User: The target is the bacterial ribonuclease VapC.

Target sequence: MRVVFDTNVLVAALVFPGGQGEAALRRIIEERDELVLSRPILDELLGVLARKFSRDAEELAHVAVFLGELAITVRPGRRLKVLKDDPDNRVLECAVAGRAHAIVTGDRALLALGEFRGVRVVSLRDYLGV

Starting nanobody sequence: EVKLVESGGGLVQPGGSLRLSCAASGFNFPLSDLAWYRQTPGKQRDLVADITPVGRTNYGDSVKGRFTISRDNTKNTVYLQMNSLKPEDTAVYYCTARRVLSGERGDGYYSWGQGTQVTVSS

Co-folded model of the target and the binder:
Amino acid sequence: MRVVFDTNVLVAALVFPGGQGEAALRRIIEERDELVLSRPILDELLGVLARKFSRDAEELAHVAVFLGELAITVRPGRRLKVLKDDPDNRVLECAVAGRAHAIVTGDRALLALGEFRGVRVVSLRDYLGV
Amino acid sequence: EVKLVESGGGLVQPGGSLRLSCAASGFNFPLSDLAWYRQTPGKQRDLVADITPVGRTNYGDSVKGRFTISRDNTKNTVYLQMNSLKPEDTAVYYCTARRVLSGERGDGYYSWGQGTQVTVSS
């Protein structure tokens, strides 16, 4: 199925080995599911890696190339204002543009939606079936 | 600790085949680029082949069509199948990994094994 990972799921997968984030990204690498990505999500991820995890430009470029090869990149058509936290709206836009089946997130505001325009919003635990 | 251990080298006649293996531990192998390099005495290390996490491969011009790189993420192992070996393939072969994000001091973007000798001689 096609899935969108929010920024924090991507951070968990890339920064912290052995966790649920890595297991989720491994499903994409093993071609069990398809990752949908957008520029806004990538830009937010790179910003978090730079600011909170002190990653330099070379490391960030490597992450961008890696995710660009791994994911299907879409270009959202319209800005949404569904949630108070604007980066969460970028996740919804990506999911709609990519006709995703699910959004995988730990964010309470996203999870509280349950579903958005036919896209299910699920936790990492539910995505992995644990 | 990051660890890469090459094996499968040896002496082989021209036209022969060898399969190199590199067992990896201590890092996120499925999310790493993997490569084989080779070095002859007095020369720089040359890229032989590389493979991305998604399986995209690249080969040095001198080995295209003869060598095949592959990876097994369940065994944390990268392979180099070397066919139609020539005397000029004689070298020490090194496995390397470039992680998506670098480790701590000294690791940078990549780690190296200690190498395995391949000798192609009649």
């Amino acid at each position: 199925m096609r899935v969108v990972f929010d920024t924090n799921v991507l951070v968990a997968a890339l920064v912290f080995p052995g966790g649920q984030g890595e297991a989720a990204l491994r499903r994409i690498i093993e071609e069990r599911d398809e990752l949908v990505l957008s520029r806004p999500i990538l830009d937010e991820l790179l910003g978090v890696l730079a600011r909170k995890f002190s990653r330099d430009a070379e490391e960030l470029a490597h992450v961008a190339v890696f995710l660009g090869e791994l994911a299907i990149t879409v270009r959202p058509g319209r800005r949404l204002k569904v949630l108070k936290d604007d980066p969460d709206n970028r996740v919804l836009e990506c999911a709609v543009a990519g006709r995703a089946h699910a959004i995988v997130t730990g964010d309470r505001a996203l999870l509280a939606l349950g579903e958005f325009r036919g896209v299910r919003v699920v936790s990492l635990r539910d995505y992995l079936g644990v | 600790e990051v660890k890469l251990v090459e094996s499968g080298g040896g002496l082989v006649q021209p036209g022969g085949s060898l399969r190199l293996s590199c067992a990896a531990s201590g890092f996120n192998f499925p999310l790493s680029d993997l490569a084989w390099y080779r070095q002859t005495p007095g020369k720089q290390r040359d890229l032989v082949a590389d493979i991305t996490p998604v399986g995209r491969t690249n080969y040095g011009d001198s080995v295209k069509g003869r060598f095949t790189i592959s990876r097994d993420n369940t065994k944390n192992t990268v392979y180099l199948q070397m066919n139609s070996l020539k005397p000029e393939d004689t070298a020490v072969y090194y496995c390397t990994a470039r992680r998506v994000l670098s480790g701590e001091r000294g690791d940078g973007y990549y780690s190296w094994g200690q190498g395995t000798q391949v000798t192609v001689s009649s």

Expert: All structures and binding changes here come from a computational model, not from measurement.

User: Numbering each chain sequentially, what happens with tryptophan in place of the binder's Pro30 and proline in place of its Gly103?

Expert: Pro30, in CDR1, rests against target Arg26, while Gly103, in CDR3, has no lasting contact. The pair is predicted to be beneficial, and the variant becomes the parent sequence. Trp30 spreads over target Glu22, Arg26 and Ile29, and Pro103 meets target Pro17. Broader coverage and a stiffer loop may both help, but neither replacement can be credited alone.

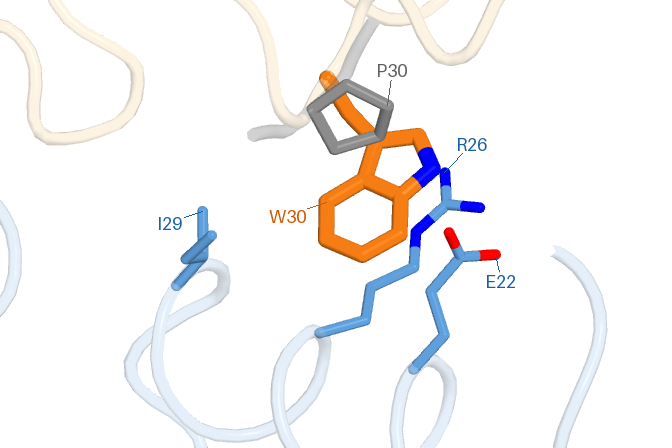
Tryptophan (orange) in place of Pro30 (gray), with target Glu22, Arg26 and Ile29 in blue. Here and below, any dashes link polar atoms that lie close in one sampled model; a bond that most other predictions lack is treated as absent in the text.

User: What about tyrosine in place of Trp30?

Expert: The tryptophan lies along a target helix, touching Glu22, Arg26 and Ile29. With tyrosine the nanobody is predicted to bind worse, so Trp30 stays. Of those partners only Arg26 remains, suggesting that the smaller, polar-tipped ring fits this surface less well.

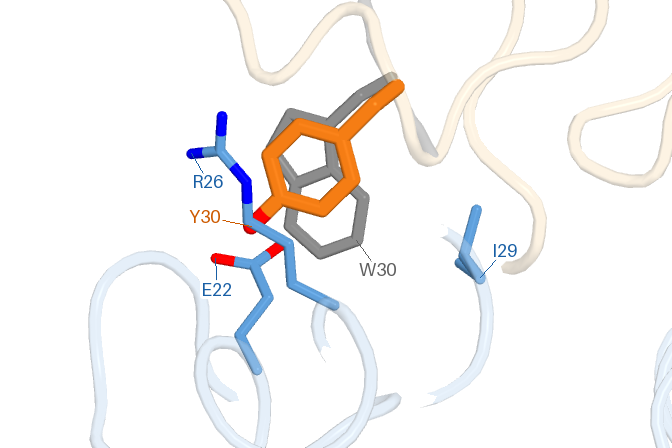
Tyrosine in place of Trp30, beside target Glu22, Arg26 and Ile29.

User: And arginine in place of Ser102?

Expert: This CDR3 serine makes a backbone hydrogen bond to target Arg55. The replacement is predicted to be beneficial and is carried forward. Arg102 keeps that bond and adds one to target Glu59, while binder Arg99 and Tyr109 gain hydrogen bonds to target His62. A positive side chain probably suits the acidic Glu59 and may help seat the loop.

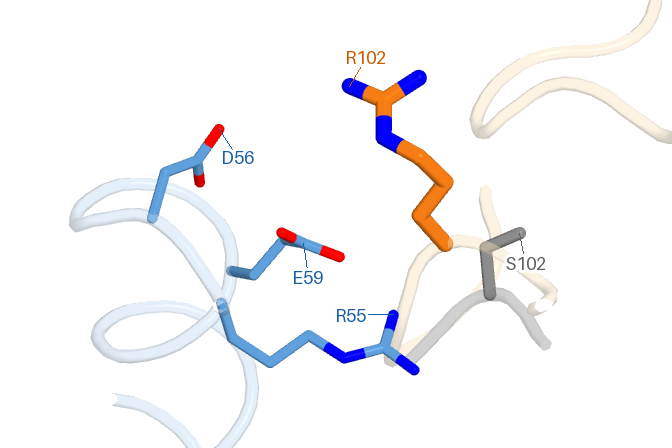
Arginine in place of Ser102, with target Arg55, Asp56 and Glu59.

User: How does valine in place of Trp30 fare?

Expert: Trp30 now covers target Glu22, Leu25, Arg26 and Ile29. This variant is predicted to bind much worse and is set aside. Valine reaches only Arg26 and Ile29, and binder Asn28, Asp33 and Arg99 lose hydrogen bonds. In this particular parent sequence, the large ring may support the surrounding contacts.

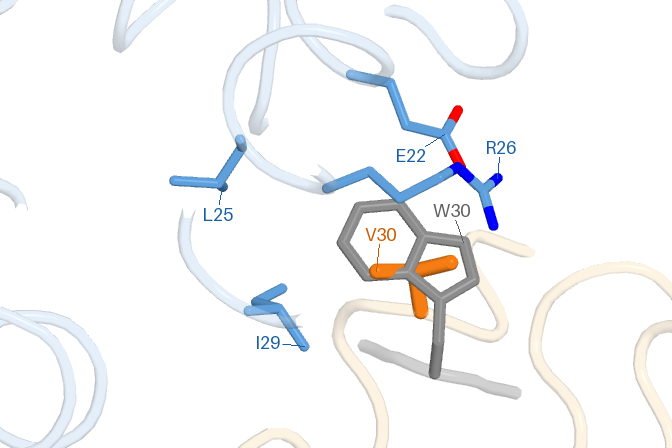
Valine in place of Trp30, with target Glu22, Leu25, Arg26 and Ile29.

User: What does histidine in place of Asn28 do?

Expert: Asn28, in CDR1, hydrogen-bonds to target Glu22. Histidine is predicted to be deleterious, so the parent sequence stands. It retains the bond and also leans against target Pro17 and Glu22, so the contacts do not explain the decline.

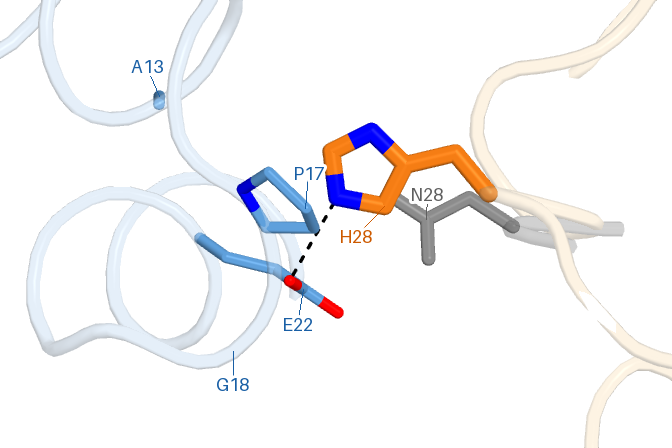
Histidine in place of Asn28, near target Pro17 and Glu22.

User: And glutamine in place of Leu101?

Expert: This CDR3 leucine sits among target Leu14, Arg55, Glu59 and Val63. The replacement is predicted to be strongly deleterious and is dropped. The model cannot place the variant reliably. A polar amide is probably a poor match for the greasy side chains of Leu14 and Val63.

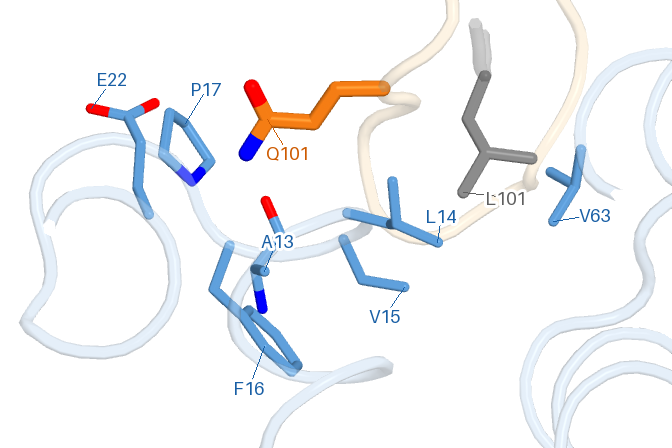
Glutamine in place of Leu101, overlaid on the parent's pose near target Leu14, Val15 and Val63.

User: What about glutamate in place of Asn28?

Expert: The asparagine still has its hydrogen bond to target Glu22. With glutamate, the design is predicted to bind better and becomes the parent sequence. Glu28 touches target Pro17 but gives up the bond and brings a negative charge near Glu22, normally a penalty. In CDR3, Arg99 shifts its hydrogen bond from target His62 to the backbone of target Leu14. That rearrangement might contribute, though the contacts offer no clear explanation.

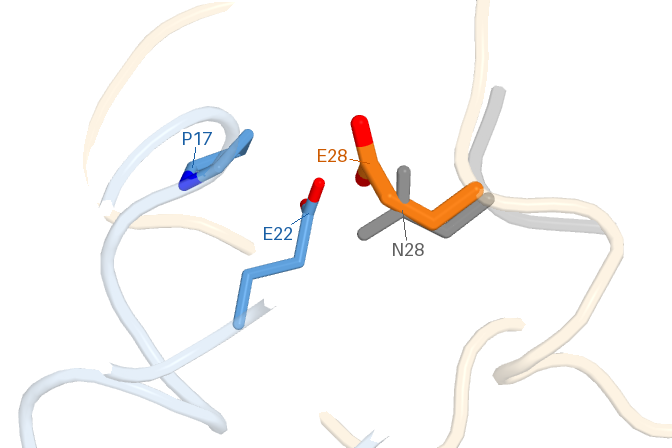
Glutamate in place of Asn28, with target Pro17 and Glu22.

User: How does a round with phenylalanine in place of Pro53 go?

Expert: Pro53, in CDR2, lies against target Phe66. The variant is predicted to bind far worse, and proline stays. No dependable binding arrangement emerges. The bulky ring may crowd Phe66, or the loop may need proline's constrained backbone.

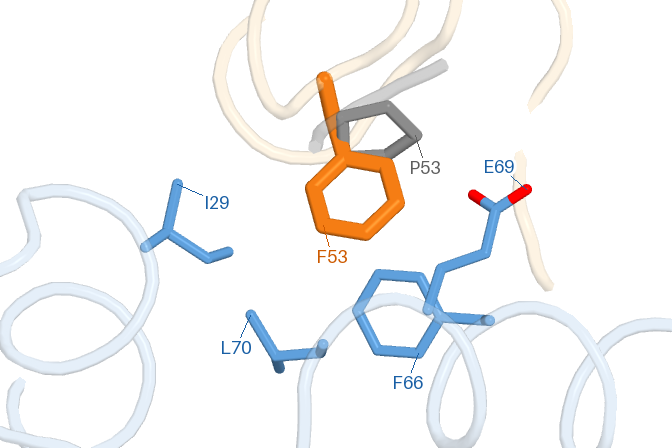
Phenylalanine in place of Pro53, with target Ile29, Phe66, Glu69 and Leu70.

User: What about methionine in place of Pro103 together with tyrosine in place of Glu104?

Expert: Pro103 touches target Pro17. Its CDR3 neighbour Glu104 pairs backbones with target Val15, contacts Val15 and Phe16, and forms a salt bridge with target Arg55. Together the replacements are predicted to be deleterious, and neither is kept. Both new residues lack lasting contacts, so release of this target loop is the likely cost, although either replacement could be responsible.

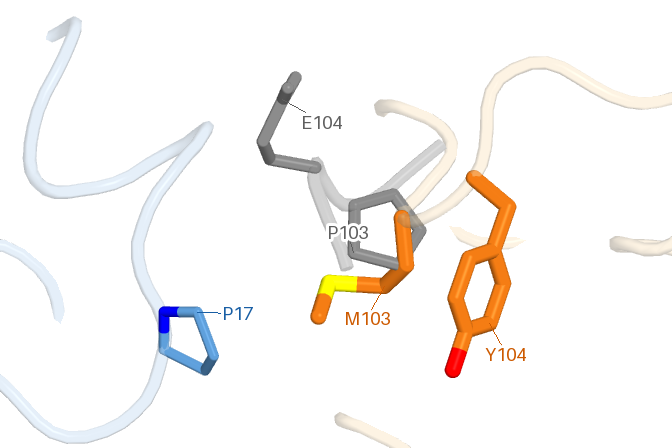
Methionine and tyrosine in place of Pro103 and Glu104, near target Pro17, with the parent overlaid on the new pose.

User: And threonine in place of Val54?

Expert: Val54, in CDR2, touches target Glu69 and Leu70. Threonine is predicted to be neutral, leaving the parent sequence unchanged. It holds both contacts, reaches target Phe66 and hydrogen-bonds to Glu69. Its similar shape probably preserves the fit, while the new bond may only repay the cost of taking a hydroxyl out of water.

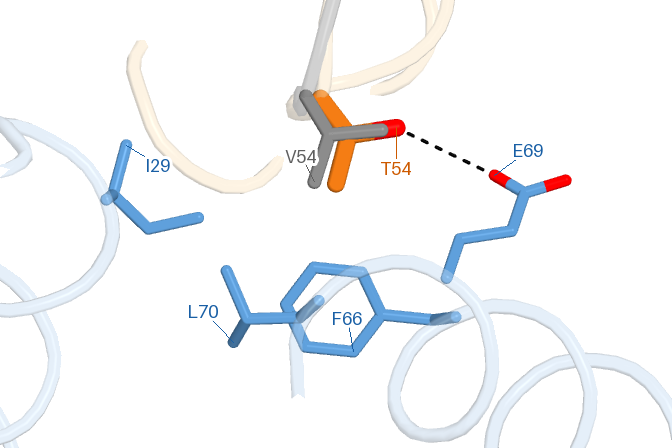
Threonine in place of Val54, with target Phe66, Glu69 and Leu70.

User: What follows from leucine in place of Arg102 and asparagine in place of Pro103?

Expert: Arg102 forms a salt bridge with target Glu59 and, despite their shared charge, lies against target Arg55, making a backbone hydrogen bond to it. Pro103 meets target Pro17. This variant is predicted to bind much worse and is not kept. Leu102 retains only the backbone bond, Asn103 just grazes Arg55, and binder Glu104 loses its salt bridge. Lost charge pairing and a looser loop are both plausible causes, which this round cannot separate.

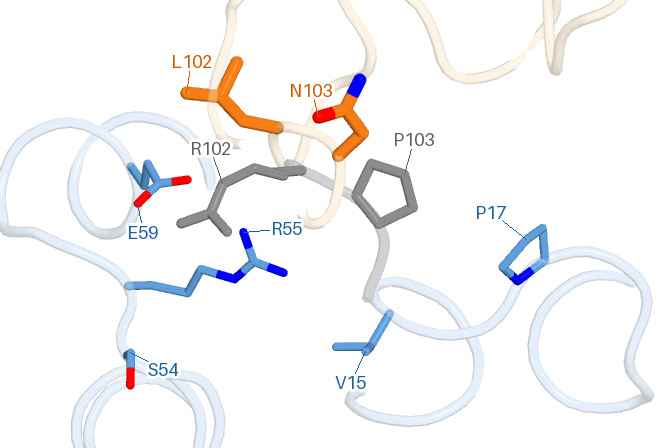
Leucine and asparagine in place of Arg102 and Pro103, with target Pro17, Arg55 and Glu59.

User: How about tyrosine in place of Arg56?

Expert: This CDR2 arginine rests on target Glu69 and forms a salt bridge with it. Tyrosine is predicted to be strongly deleterious, so arginine remains. The modelled complex is too uncertain to give contacts, but an uncharged ring presumably cannot stand in for arginine beside that carboxylate.

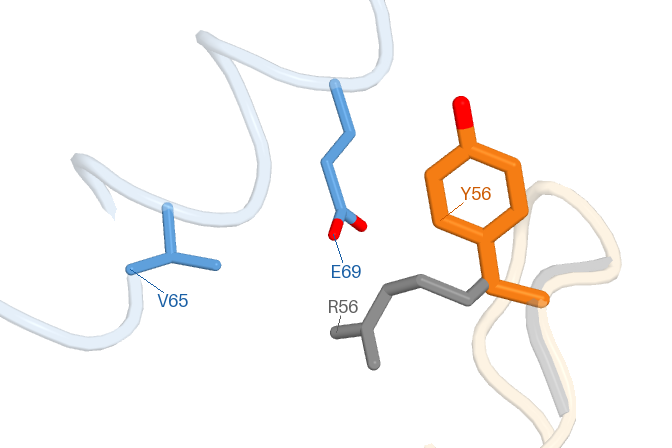
Tyrosine in place of Arg56, overlaid on the parent's pose beside target Val65 and Glu69.

User: And asparagine in place of Pro53?

Expert: The proline's partner is still target Phe66. Binding is predicted to be far worse, and the variant is set aside, again without a reliable placement. Since a small polar residue and a large aromatic one both fare badly, proline's compact, rigid ring seems to be what matters.

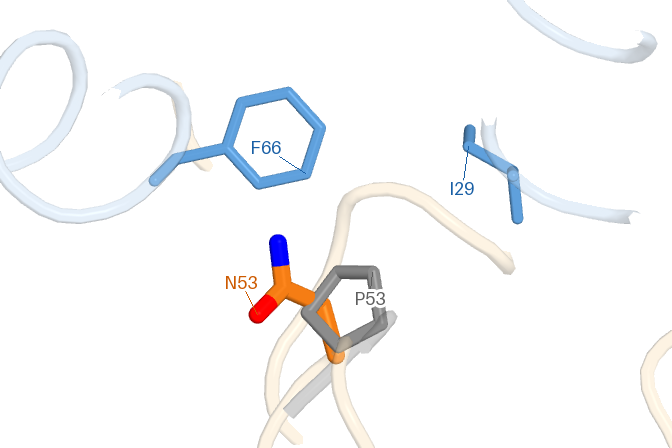
Asparagine in place of Pro53, with target Ile29 and Phe66.

User: What about serine in place of Glu28 with isoleucine in place of Trp30?

Expert: Glu28 touches target Pro17 near Glu22, and Trp30 spans target Glu22, Leu25, Arg26 and Ile29. The combination is predicted to be neutral and is not adopted. Ser28 hydrogen-bonds to Glu22, while Ile30 keeps the tryptophan's partners except Leu25. Each replacement may be harmless, or their effects may cancel.

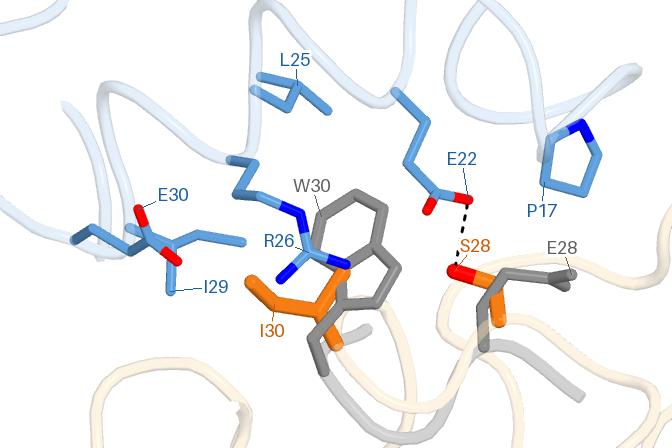
Serine and isoleucine in place of Glu28 and Trp30, with target Pro17, Glu22, Leu25, Arg26 and Ile29.

User: What does valine in place of Glu104 do?

Expert: Glu104 has its backbone bond to target Val15, contacts with Val15 and Phe16, and a salt bridge to target Arg55. The variant is predicted to bind about as well, and the parent sequence stands. Valine preserves everything but the salt bridge, which suggests that this charge pair is dispensable.

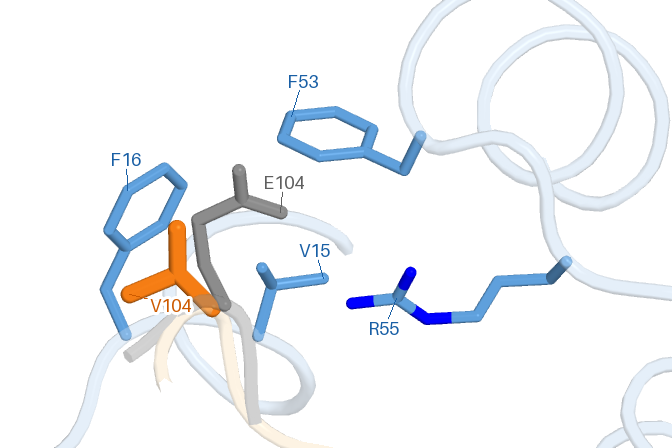
Valine in place of Glu104, with target Val15, Phe16 and Arg55.

User: And glutamine in place of Leu31?

Expert: Leu31, in CDR1, sits against target Phe66. Glutamine is predicted to be highly deleterious and is dropped. It leaves Phe66 and only brushes target Ala13, probably because an amide cannot supply the hydrophobic contact that leucine makes.

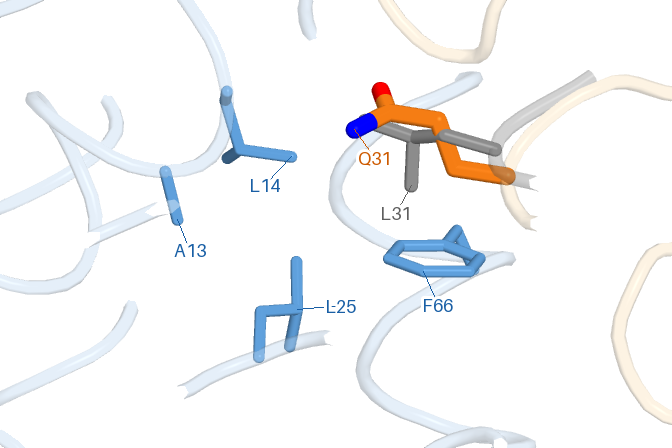
Glutamine in place of Leu31, with target Ala13, Leu14, Leu25 and Phe66.

User: How does valine in place of Trp30 fare in the current parent sequence?

Expert: Trp30 again covers target Glu22, Leu25, Arg26 and Ile29. This time valine is predicted to be neutral, and tryptophan is retained. Val30 still reaches only Arg26 and Ile29, but binder Arg99 and Arg102 gain hydrogen bonds to the target backbone at Ala13 and Ser54, which may compensate. The two parents differ only at binder position 28, so the need for tryptophan appears to depend on that neighbour.

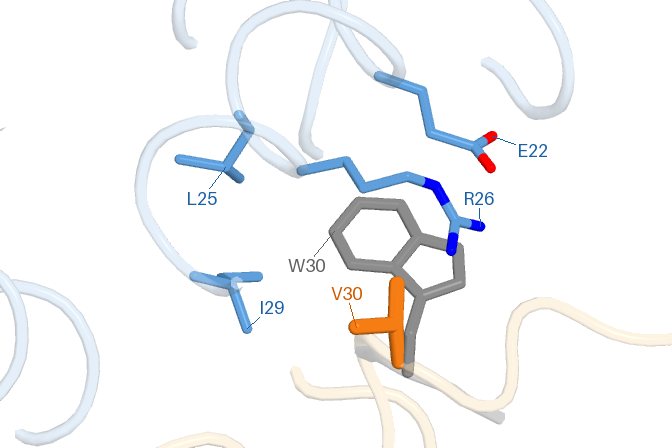
Valine in place of Trp30, beside target Glu22, Leu25, Arg26 and Ile29.

User: What about tryptophan in place of Val54 and lysine in place of Arg56?

Expert: Val54 contacts target Glu69 and Leu70, and Arg56 lies on Glu69 in a salt bridge. The variant is predicted to bind much worse and is not kept. Lysine preserves the bridge but not the packing, while Trp54 adds target Phe66 and binder Pro53 shifts from Phe66 to target Ile29. Crowding by tryptophan or the loss of arginine's broad end group could each be responsible.

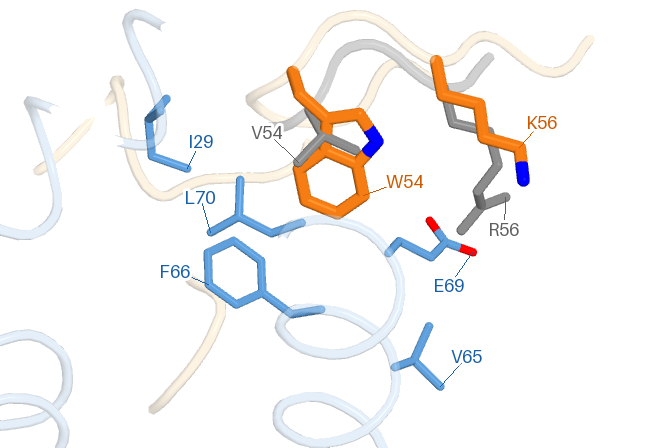
Tryptophan and lysine in place of Val54 and Arg56, with target Ile29, Phe66, Glu69 and Leu70.

User: Which design ranks highest overall?

Expert: It is the parent sequence from round seven: EVKLVESGGGLVQPGGSLRLSCAASGFEFWLSDLAWYRQTPGKQRDLVADITPVGRTNYGDSVKGRFTISRDNTKNTVYLQMNSLKPEDTAVYYCTARRVLRPERGDGYYSWGQGTQVTVSS

It carries glutamate in place of Asn28, tryptophan in place of Pro30, arginine in place of Ser102 and proline in place of Gly103. It is predicted to bind far better than the start, with a confidently modelled interface.

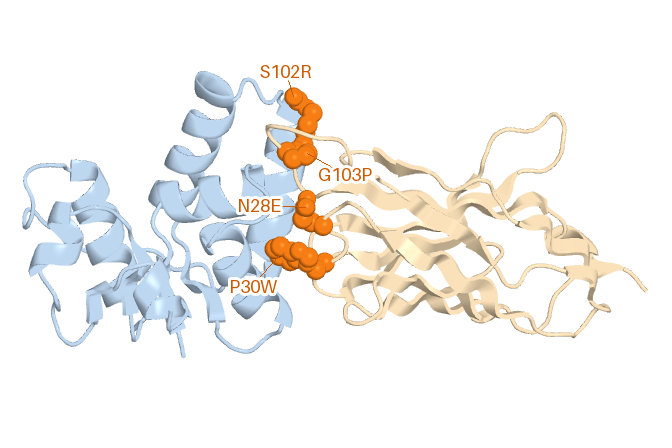
The final complex, with the target pale blue, the binder pale orange and the side chains that differ from the start as orange spheres.

User: What does this target want from a binder?

Expert: The predictions favor hydrophobic anchors flanked by charge pairs. Binder Leu31 and Pro53 meet target Phe66, and binder Leu101 sits among target Leu14, Leu49 and Val63. Arginine is favored at binder positions 56 and 102, facing target Glu69 and Glu59. Binder Pro103 and the backbone at 104 hold the target's Val15 to Pro17 loop, although the proline's own contribution is never isolated.

Other binder positions allow more choice: valine or threonine at 54, and glutamate or valine at 104. Tryptophan is the most dependable residue at 30, though valine matches it alongside Glu28, itself favored over asparagine for unclear reasons.

The predictions argue against polar amides at the hydrophobic anchors, phenylalanine at 53, tyrosine at 30 or 56, and histidine at 28. They also disfavor combining tryptophan at 54 with lysine at 56, and paired CDR3 replacements that let go of target Pro17.